Side-chain swaps in a minibinder against a Flammeovirga DUF1232 protein

The target was a DUF1232 domain-containing protein from Flammeovirga, and the sequence used may represent a single domain of it. The site comprised a helix near its N-terminus, a later helix and their adjoining loops.

Target sequence: MNYKGIIKYVGEESTKFASKFTEKGFWEKLGKYSQKAGMKLTFYAITLFYTMIDEDTPSSSKLMIMGALGYFIFPVDLIPDIAPGIGFTDDLVALTGAFVNVAMHVKPEHKENALKKMQQFFGGGITIEDVEL

Starting design, a helical minibinder of 94 residues: DIEEEALSYYKNGADAKQIRSLFTKLQVRVRSILANGADPEEFNVALMALVVLLKAAKKRAKKTKDKAEQKELISIVFEIFDFHLESVEKYLAQ

Predicted complex (target, then binder):
């Protein structure tokens, strides 16, 4: 039960990428890559963004979200396409892992706002069933 | 410690057989956590280990010149990805 090293490693990566987060960078990256990332990754990223800006979300959770979104904006391990979609596996699991860590702070309105934003990237007619696991 | 072993594989390298074996152990660990009250700290650390192991598999897949190993590693990457998402879904449903 001694997992001090992995917690330290992930915490250092999160802090590193939180400093790279900017709202402008987030929306620019999402605009460029939403079609490649797909609906589910896009939905989780936008949901986390609205959770992060909510005043009720604790500062520690906001930092964790900023780390995940910063990693999404500024990936250091962009993988050449040796298989379709393999390059986004890191981004998706990082975002869904961050989502688990802050899930108790995600409100229905964060998800509702994310669905509204999805129309800018994928068009209308998107439902929660299309994007939720 | 399984989670620390995943970090070691990412930092020091590991082959497909080692990565597959550790992934099987992590699957058992995650399923056990989910079946036994889904402690948030234990679950989060197990997810961290899955992500790190996925990165180790991708790193090895880029390096290896063995086509069969590369094909296995690509399979492992997507299997970890699918299992990670499935586990998150089960956790959030509780």
């Amino acid at each position: 039960m001694n997992y001090k090293g992995i917690i330290k490693y992930v915490g250092e990566e999160s802090t590193k990428f939180a400093s790279k987060f900017t709202e402008k960078g987030f929306w620019e990256k999402l605009g460029k890559y939403s079609q490649k990332a797909g609906m589910k990754l896009t939905f989780y990223a936008i949901t986390l963004f609205y959770t992060m800006i909510d005043e009720d979300t604790p500062s520690s959770s906001k930092l964790m979200i900023m780390g995940a979104l910063g990693y999404f904006i500024f990936p250091v391990d962009l993988i050449p396409d040796i298989a379709p979609g393999i390059g986004f596996t890191d981004d998706l699991v990082a975002l869904t892992g961050a989502f688990v860590n802050v899930a108790m702070h995600v409100k229905p309105e964060h998800k509702e706002n994310a669905l509204k934003k999805m129309q800018q990237f994928f068009g209308g007619g998107i439902t929660i069933e299309d994007v939720e696991l | 410690d399984i989670e620390e072993e995943a970090l070691s594989y990412y930092k020091n390298g590991a082959d497909a057989k080692q990565i597959r074996s550790l992934f099987t152990k992590l699957q058992v660990r995650v399923r056990s956590i989910l079946a036994n009250g889904a402690d948030p700290e234990e679950f989060n650390v197990a997810l961290m280990a899955l992500v790190v192991l996925l990165k180790a598999a991708k790193k090895r897949a880029k390096k290896t010149k063995d086509k069969a190993e590369q094909k296995e590693l690509i399979s492992i990457v997507f299997e970890i990805f699918d299992f990670h998402l499935e586990s998150v879904e089960k956790y959030l449903a509780q």

All structures and effects on binding were predicted computationally, and nothing was measured in an assay. Each mutant was made from the running best, initially the starting design, and compared with it. Swaps were carried forward only where stated.

1. A49->V enlarged an alanine in binder helix 3 that only grazed target I6. The swap was expected to reduce affinity. The mutant could not be placed reliably on the target, so its contacts were unknown; there may have been too little room for a branched side chain.

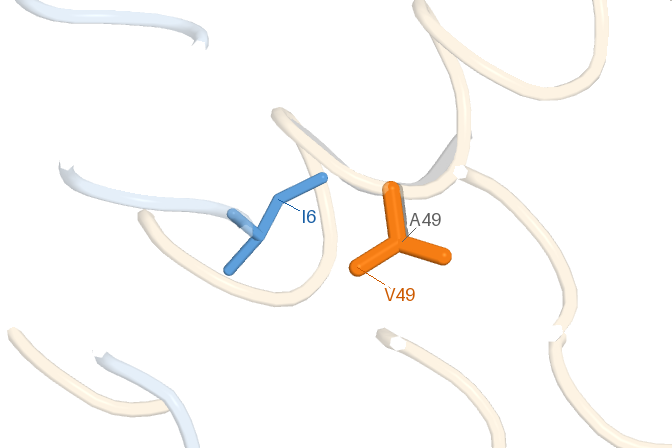
Binder swap A49->V beside target I6, with the old side chain in gray, the new one in orange and the target residue in blue. Each close-up shows one of several predicted models, with close polar atoms joined by dashes; the text counts only contacts that most of the models share.

2. D1->F replaced the binder's first residue, a loop aspartate hydrogen-bonded to the backbone of target N2. The predicted effect was neutral. Phenylalanine lay against target M1, N2 and Y3, binder R29 gained a hydrogen bond to target Y3, and binder K62 lost contact with target I79. The new interactions may simply have offset those given up.

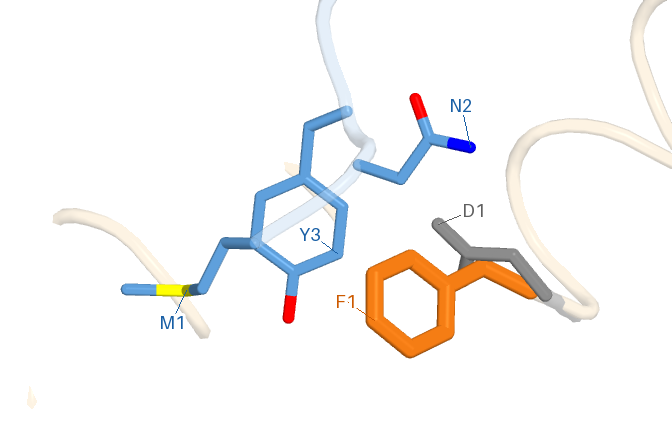
Binder swap D1->F with target M1, N2 and Y3.

3. M48->F changed a helix 3 methionine that rested on target I6, I7 and V10. The mutant was a far poorer predicted binder, and no dependable complex emerged. A rigid ring probably could not follow this hydrophobic surface as the flexible methionine did.

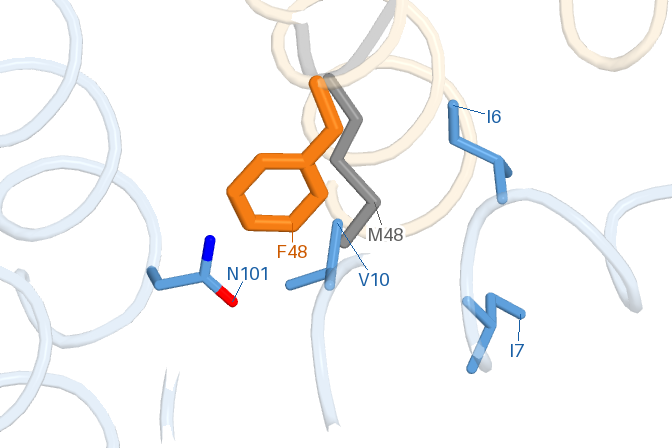
Binder swap M48->F with target I6, I7, V10 and N101.

4. K58->E/L85->A altered helices 3 and 4. Binder K58 had touched target I86 and D90, with a hydrogen bond to the I86 backbone and a salt bridge to D90, while binder L85 had met target L133. The predicted effect was strongly negative. No reliable binding arrangement was found. Repulsion between the new glutamate and target D90 was a plausible cause, although the shortened leucine may also have contributed.

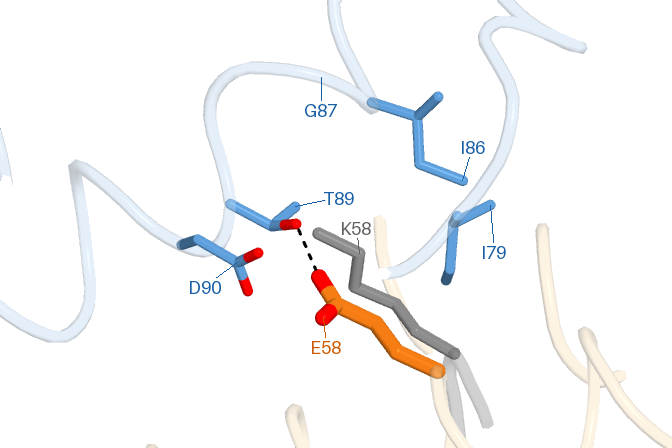
Binder swap K58->E with target I79, I86, T89 and D90.

5. L47->M exchanged a helix 3 leucine that leaned on target V100. Predicted affinity stayed about the same. Methionine made no persistent contact with the target, suggesting that the leucine's contact contributed little by itself.

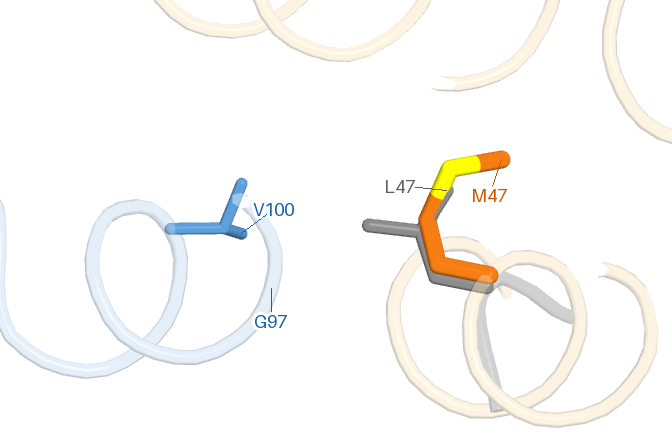
Binder swap L47->M with target G97 and V100.

6. F78->Q put a polar amide in place of a helix 4 ring that covered target G85, I86 and T89. The mutant was neither a better nor a poorer predicted binder. Glutamine did not consistently reach the target, so the ring appeared dispensable despite its visible packing.

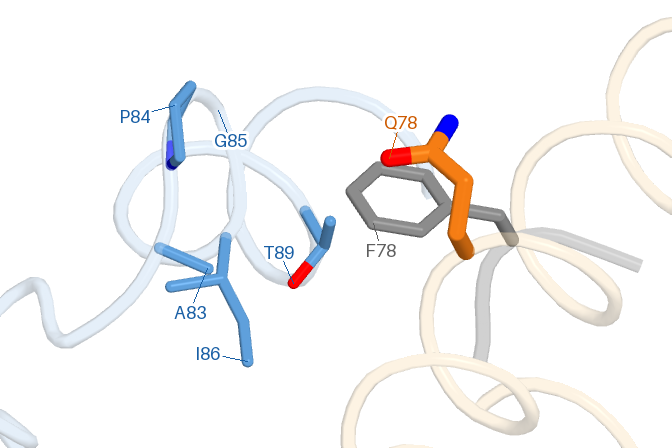
Binder swap F78->Q with target G85, I86 and T89.

7. K11->R kept the positive charge of a helix 1 residue in marginal contact with target Y9. No appreciable change in affinity was expected. Arginine also just brushed that tyrosine, and the position was probably too peripheral for the difference to matter.

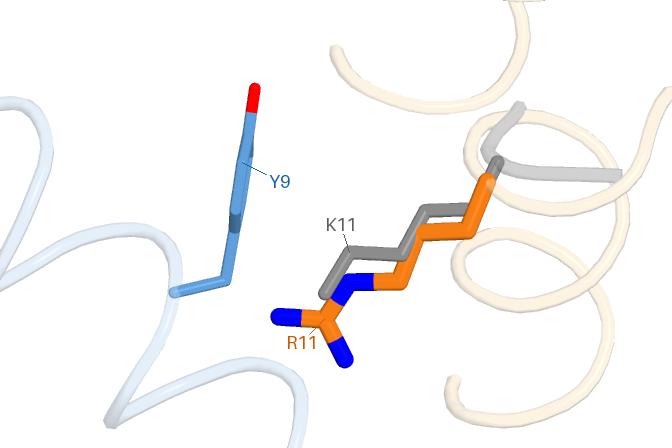
Binder swap K11->R with target Y9.

8. D1->S/E42->L removed two acidic side chains. Binder D1 had hydrogen-bonded to the backbone of target N2, whereas binder E42, in helix 3, had no lasting target contact. The pair was expected to enhance affinity, and this mutant became the running best. Serine kept the backbone bond, leucine lightly touched target M1 and Y3, and binder K55 gained a hydrogen bond to target Y9. Less negative charge or more nonpolar surface near the target's N-terminus may have helped, but neither swap was tested alone.

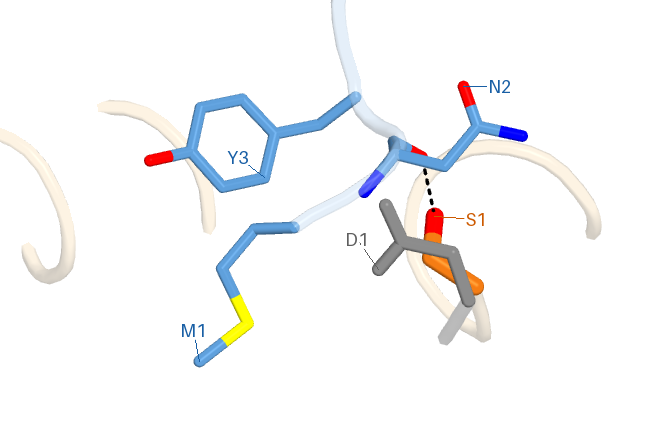
Binder swap D1->S with target M1, N2 and Y3.

9. E4->L/V77->I changed helices 1 and 4. Binder E4 had lain against target Y3 and G5 and hydrogen-bonded to the backbone of G5 and I6; binder V77 had contacted target I86 and T89. A large reduction in affinity was predicted. The binder's placement became uncertain. A carboxylate can cap exposed backbone NH groups at the start of a helix, which leucine cannot do. That loss was a likely cause, though extra bulk at binder position 77 could not be excluded.

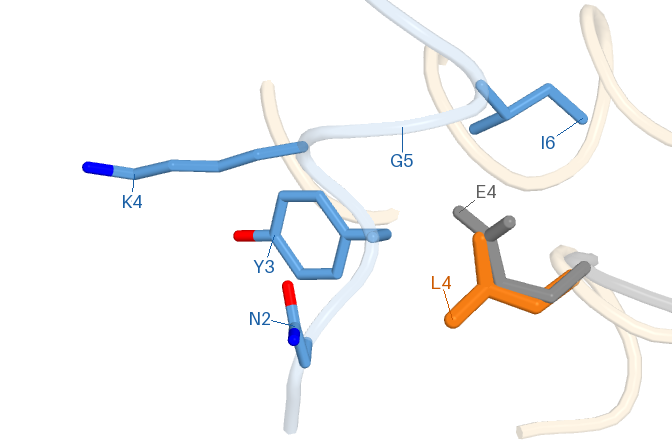
Binder swap E4->L with target Y3, G5 and I6.

10. E4->Q removed the charge but kept the size of the same glutamate, which bonded to the backbone of target G5 and I6. This mutant was a poorer predicted binder. Glutamine lost those bonds and only skimmed target N2. The result suggested that the start of this target helix favored a carboxylate over a neutral amide.

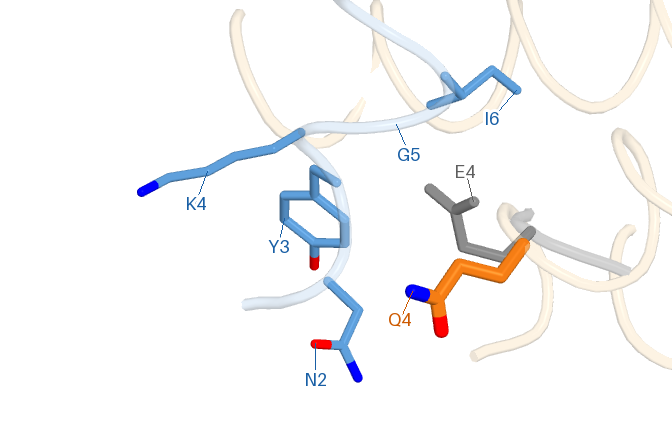
Binder swap E4->Q with target N2, Y3, G5 and I6.

11. F78->M substituted a flexible nonpolar chain for the helix 4 ring over target G85, I86 and T89. The predicted effect was negligible. Methionine made only a faint contact with target T89, and binder K62 gained a salt bridge to target D77. Like the glutamine mutant, this pointed to a tolerant position.

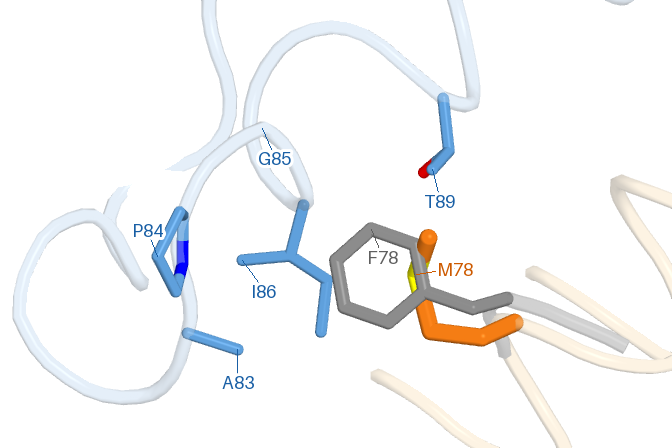
Binder swap F78->M with target G85, I86 and T89.

12. L42->P replaced the leucine introduced in mutant 8, which lightly touched target M1 and Y3. The mutant was a comparable predicted binder, and leucine was retained. Proline grazed target Y3. It often disrupts helices but may have been tolerated this early in helix 3, and the result suggested that the earlier gain did not require leucine specifically.

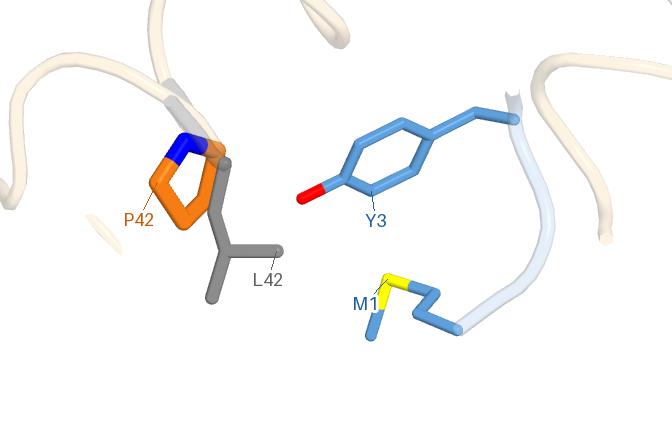
Binder swap L42->P with target M1 and Y3.

13. V88->A shortened a helix 4 valine seated against target T96 and V100. The predicted effect was positive, and the swap was carried into the running best. Alanine scarcely reached those residues, but binder K58 and K62 gained salt bridges to target D77, and binder L92 gained contact with target V100. The smaller side chain may have let the surrounding interface settle more favorably.

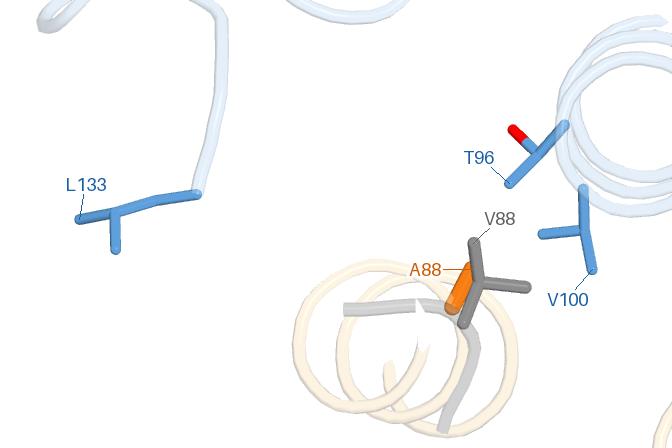
Binder swap V88->A with target T96, V100 and L133.

14. K58->F/D82->S replaced charged residues in helices 3 and 4. Binder K58 had formed salt bridges with target D77 and D90, besides touching target I86 and bonding to its backbone. Binder D82 had no regular partner on the target. The swaps were expected to reduce affinity greatly, and the model gave no trustworthy complex. Phenylalanine can make none of the lysine's polar interactions, which offered a likely reason. As in mutant 4, however, a second swap prevented firm attribution.

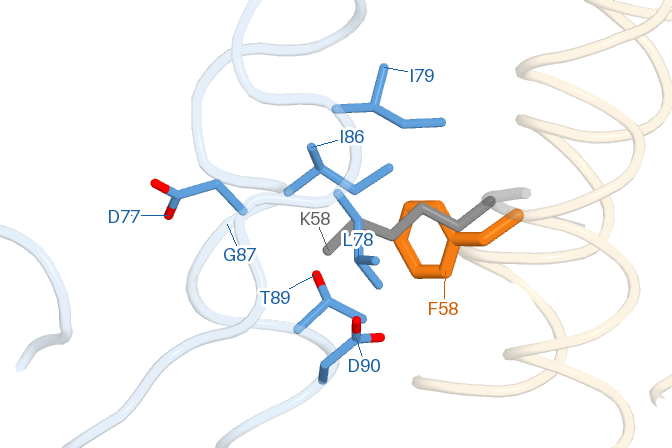
Binder swap K58->F with target D77, I86 and D90.

15. S1->W/M48->V changed the terminal serine, bonded to the backbone of target N2, and the helix 3 methionine spanning target I6, I7 and V10. The result was a much poorer predicted binder, with no well-defined position on the target. Valine may have been too short for the hydrophobic patch, consistent with the shape requirement suggested by mutant 3. The tryptophan's share of the effect was unresolved.

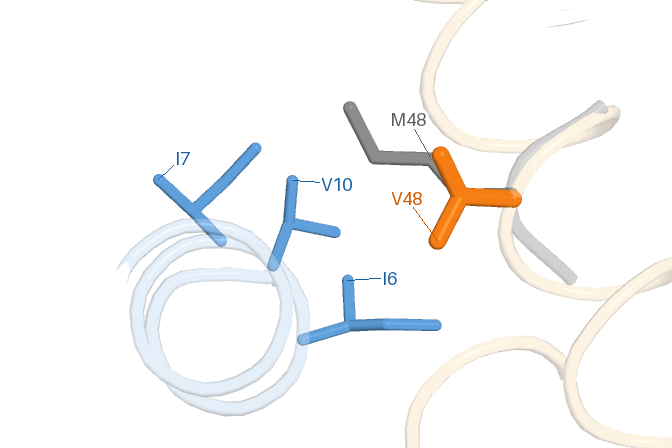
Binder swap M48->V with target I6, I7 and V10.

16. L92->H introduced a polar ring late in binder helix 4, where leucine had nestled against target F99 and V100. Predicted affinity fell sharply. Histidine made only glancing contact with target F99 and A103, while binder N44, L47 and L54 lost their packing with target N101, V100 and V93, respectively. The leucine probably served as a hydrophobic anchor that also helped keep helix 3 seated.

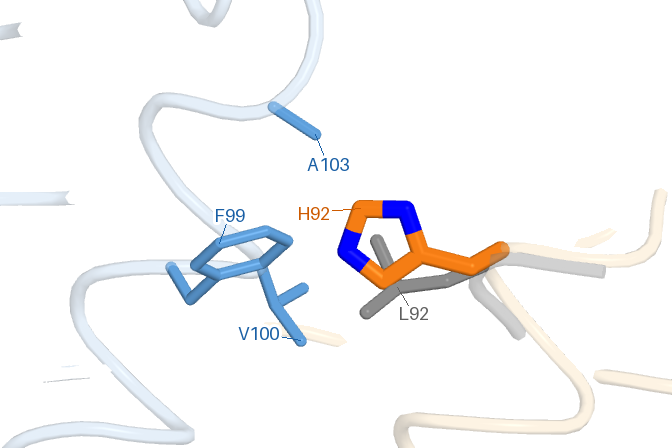
Binder swap L92->H with target F99, V100 and A103.

17. V51->A trimmed a helix 3 valine that sat against target V93. This swap was expected to enhance affinity and joined the running best. Alanine only brushed target V93, and binder L54 and F81 also lost contact with it. These losses did not explain the improvement, although relief of crowding or alanine's greater helix propensity may have contributed.

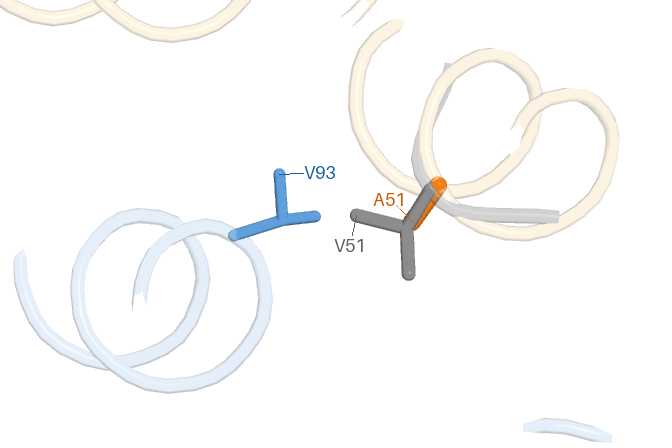
Binder swap V51->A with target V93.

The overall best design carried D1->S/E42->L/V51->A/V88->A. It was a far better predicted binder than the starting design, and its interface was modelled with confidence.

Final sequence: SIEEEALSYYKNGADAKQIRSLFTKLQVRVRSILANGADPELFNVALMALAVLLKAAKKRAKKTKDKAEQKELISIVFEIFDFHLESAEKYLAQ

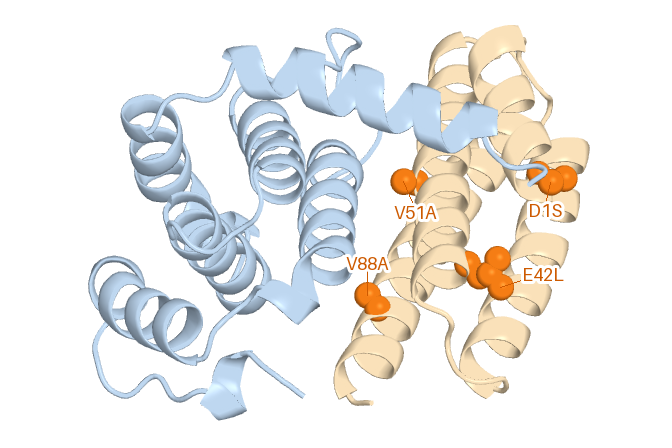
The whole final complex, with the target in pale blue, the binder in pale orange and the side chains that differ from the start as orange spheres.

For this target, the predictions favored a binder with fitted hydrophobic contacts and well-placed charges. Single swaps gave the clearest support for a glutamate at binder position 4, facing the backbone of target G5 and I6; a flexible methionine at 48, over target I6, I7 and V10; and a nonpolar leucine at 92, against target F99 and V100. A lysine at binder position 58, beside target D90 and the I86 backbone, also appeared important, although it was only changed in double mutants.

Small side chains were favored elsewhere: alanine was preferred to valine at binder positions 49, 51 and 88, opposite target I6, V93 and the T96 and V100 pair, respectively. Binder S1 and L42 were favored together over the original acidic residues, while binder positions 11, 47 and 78 tolerated the swaps tried. Within the binder, the predictions argued against neutralizing E4, placing an aromatic ring at 48, making 92 polar or adding branched bulk at those alanines, and less certainly against shortening M48 or removing the positive charge at 58.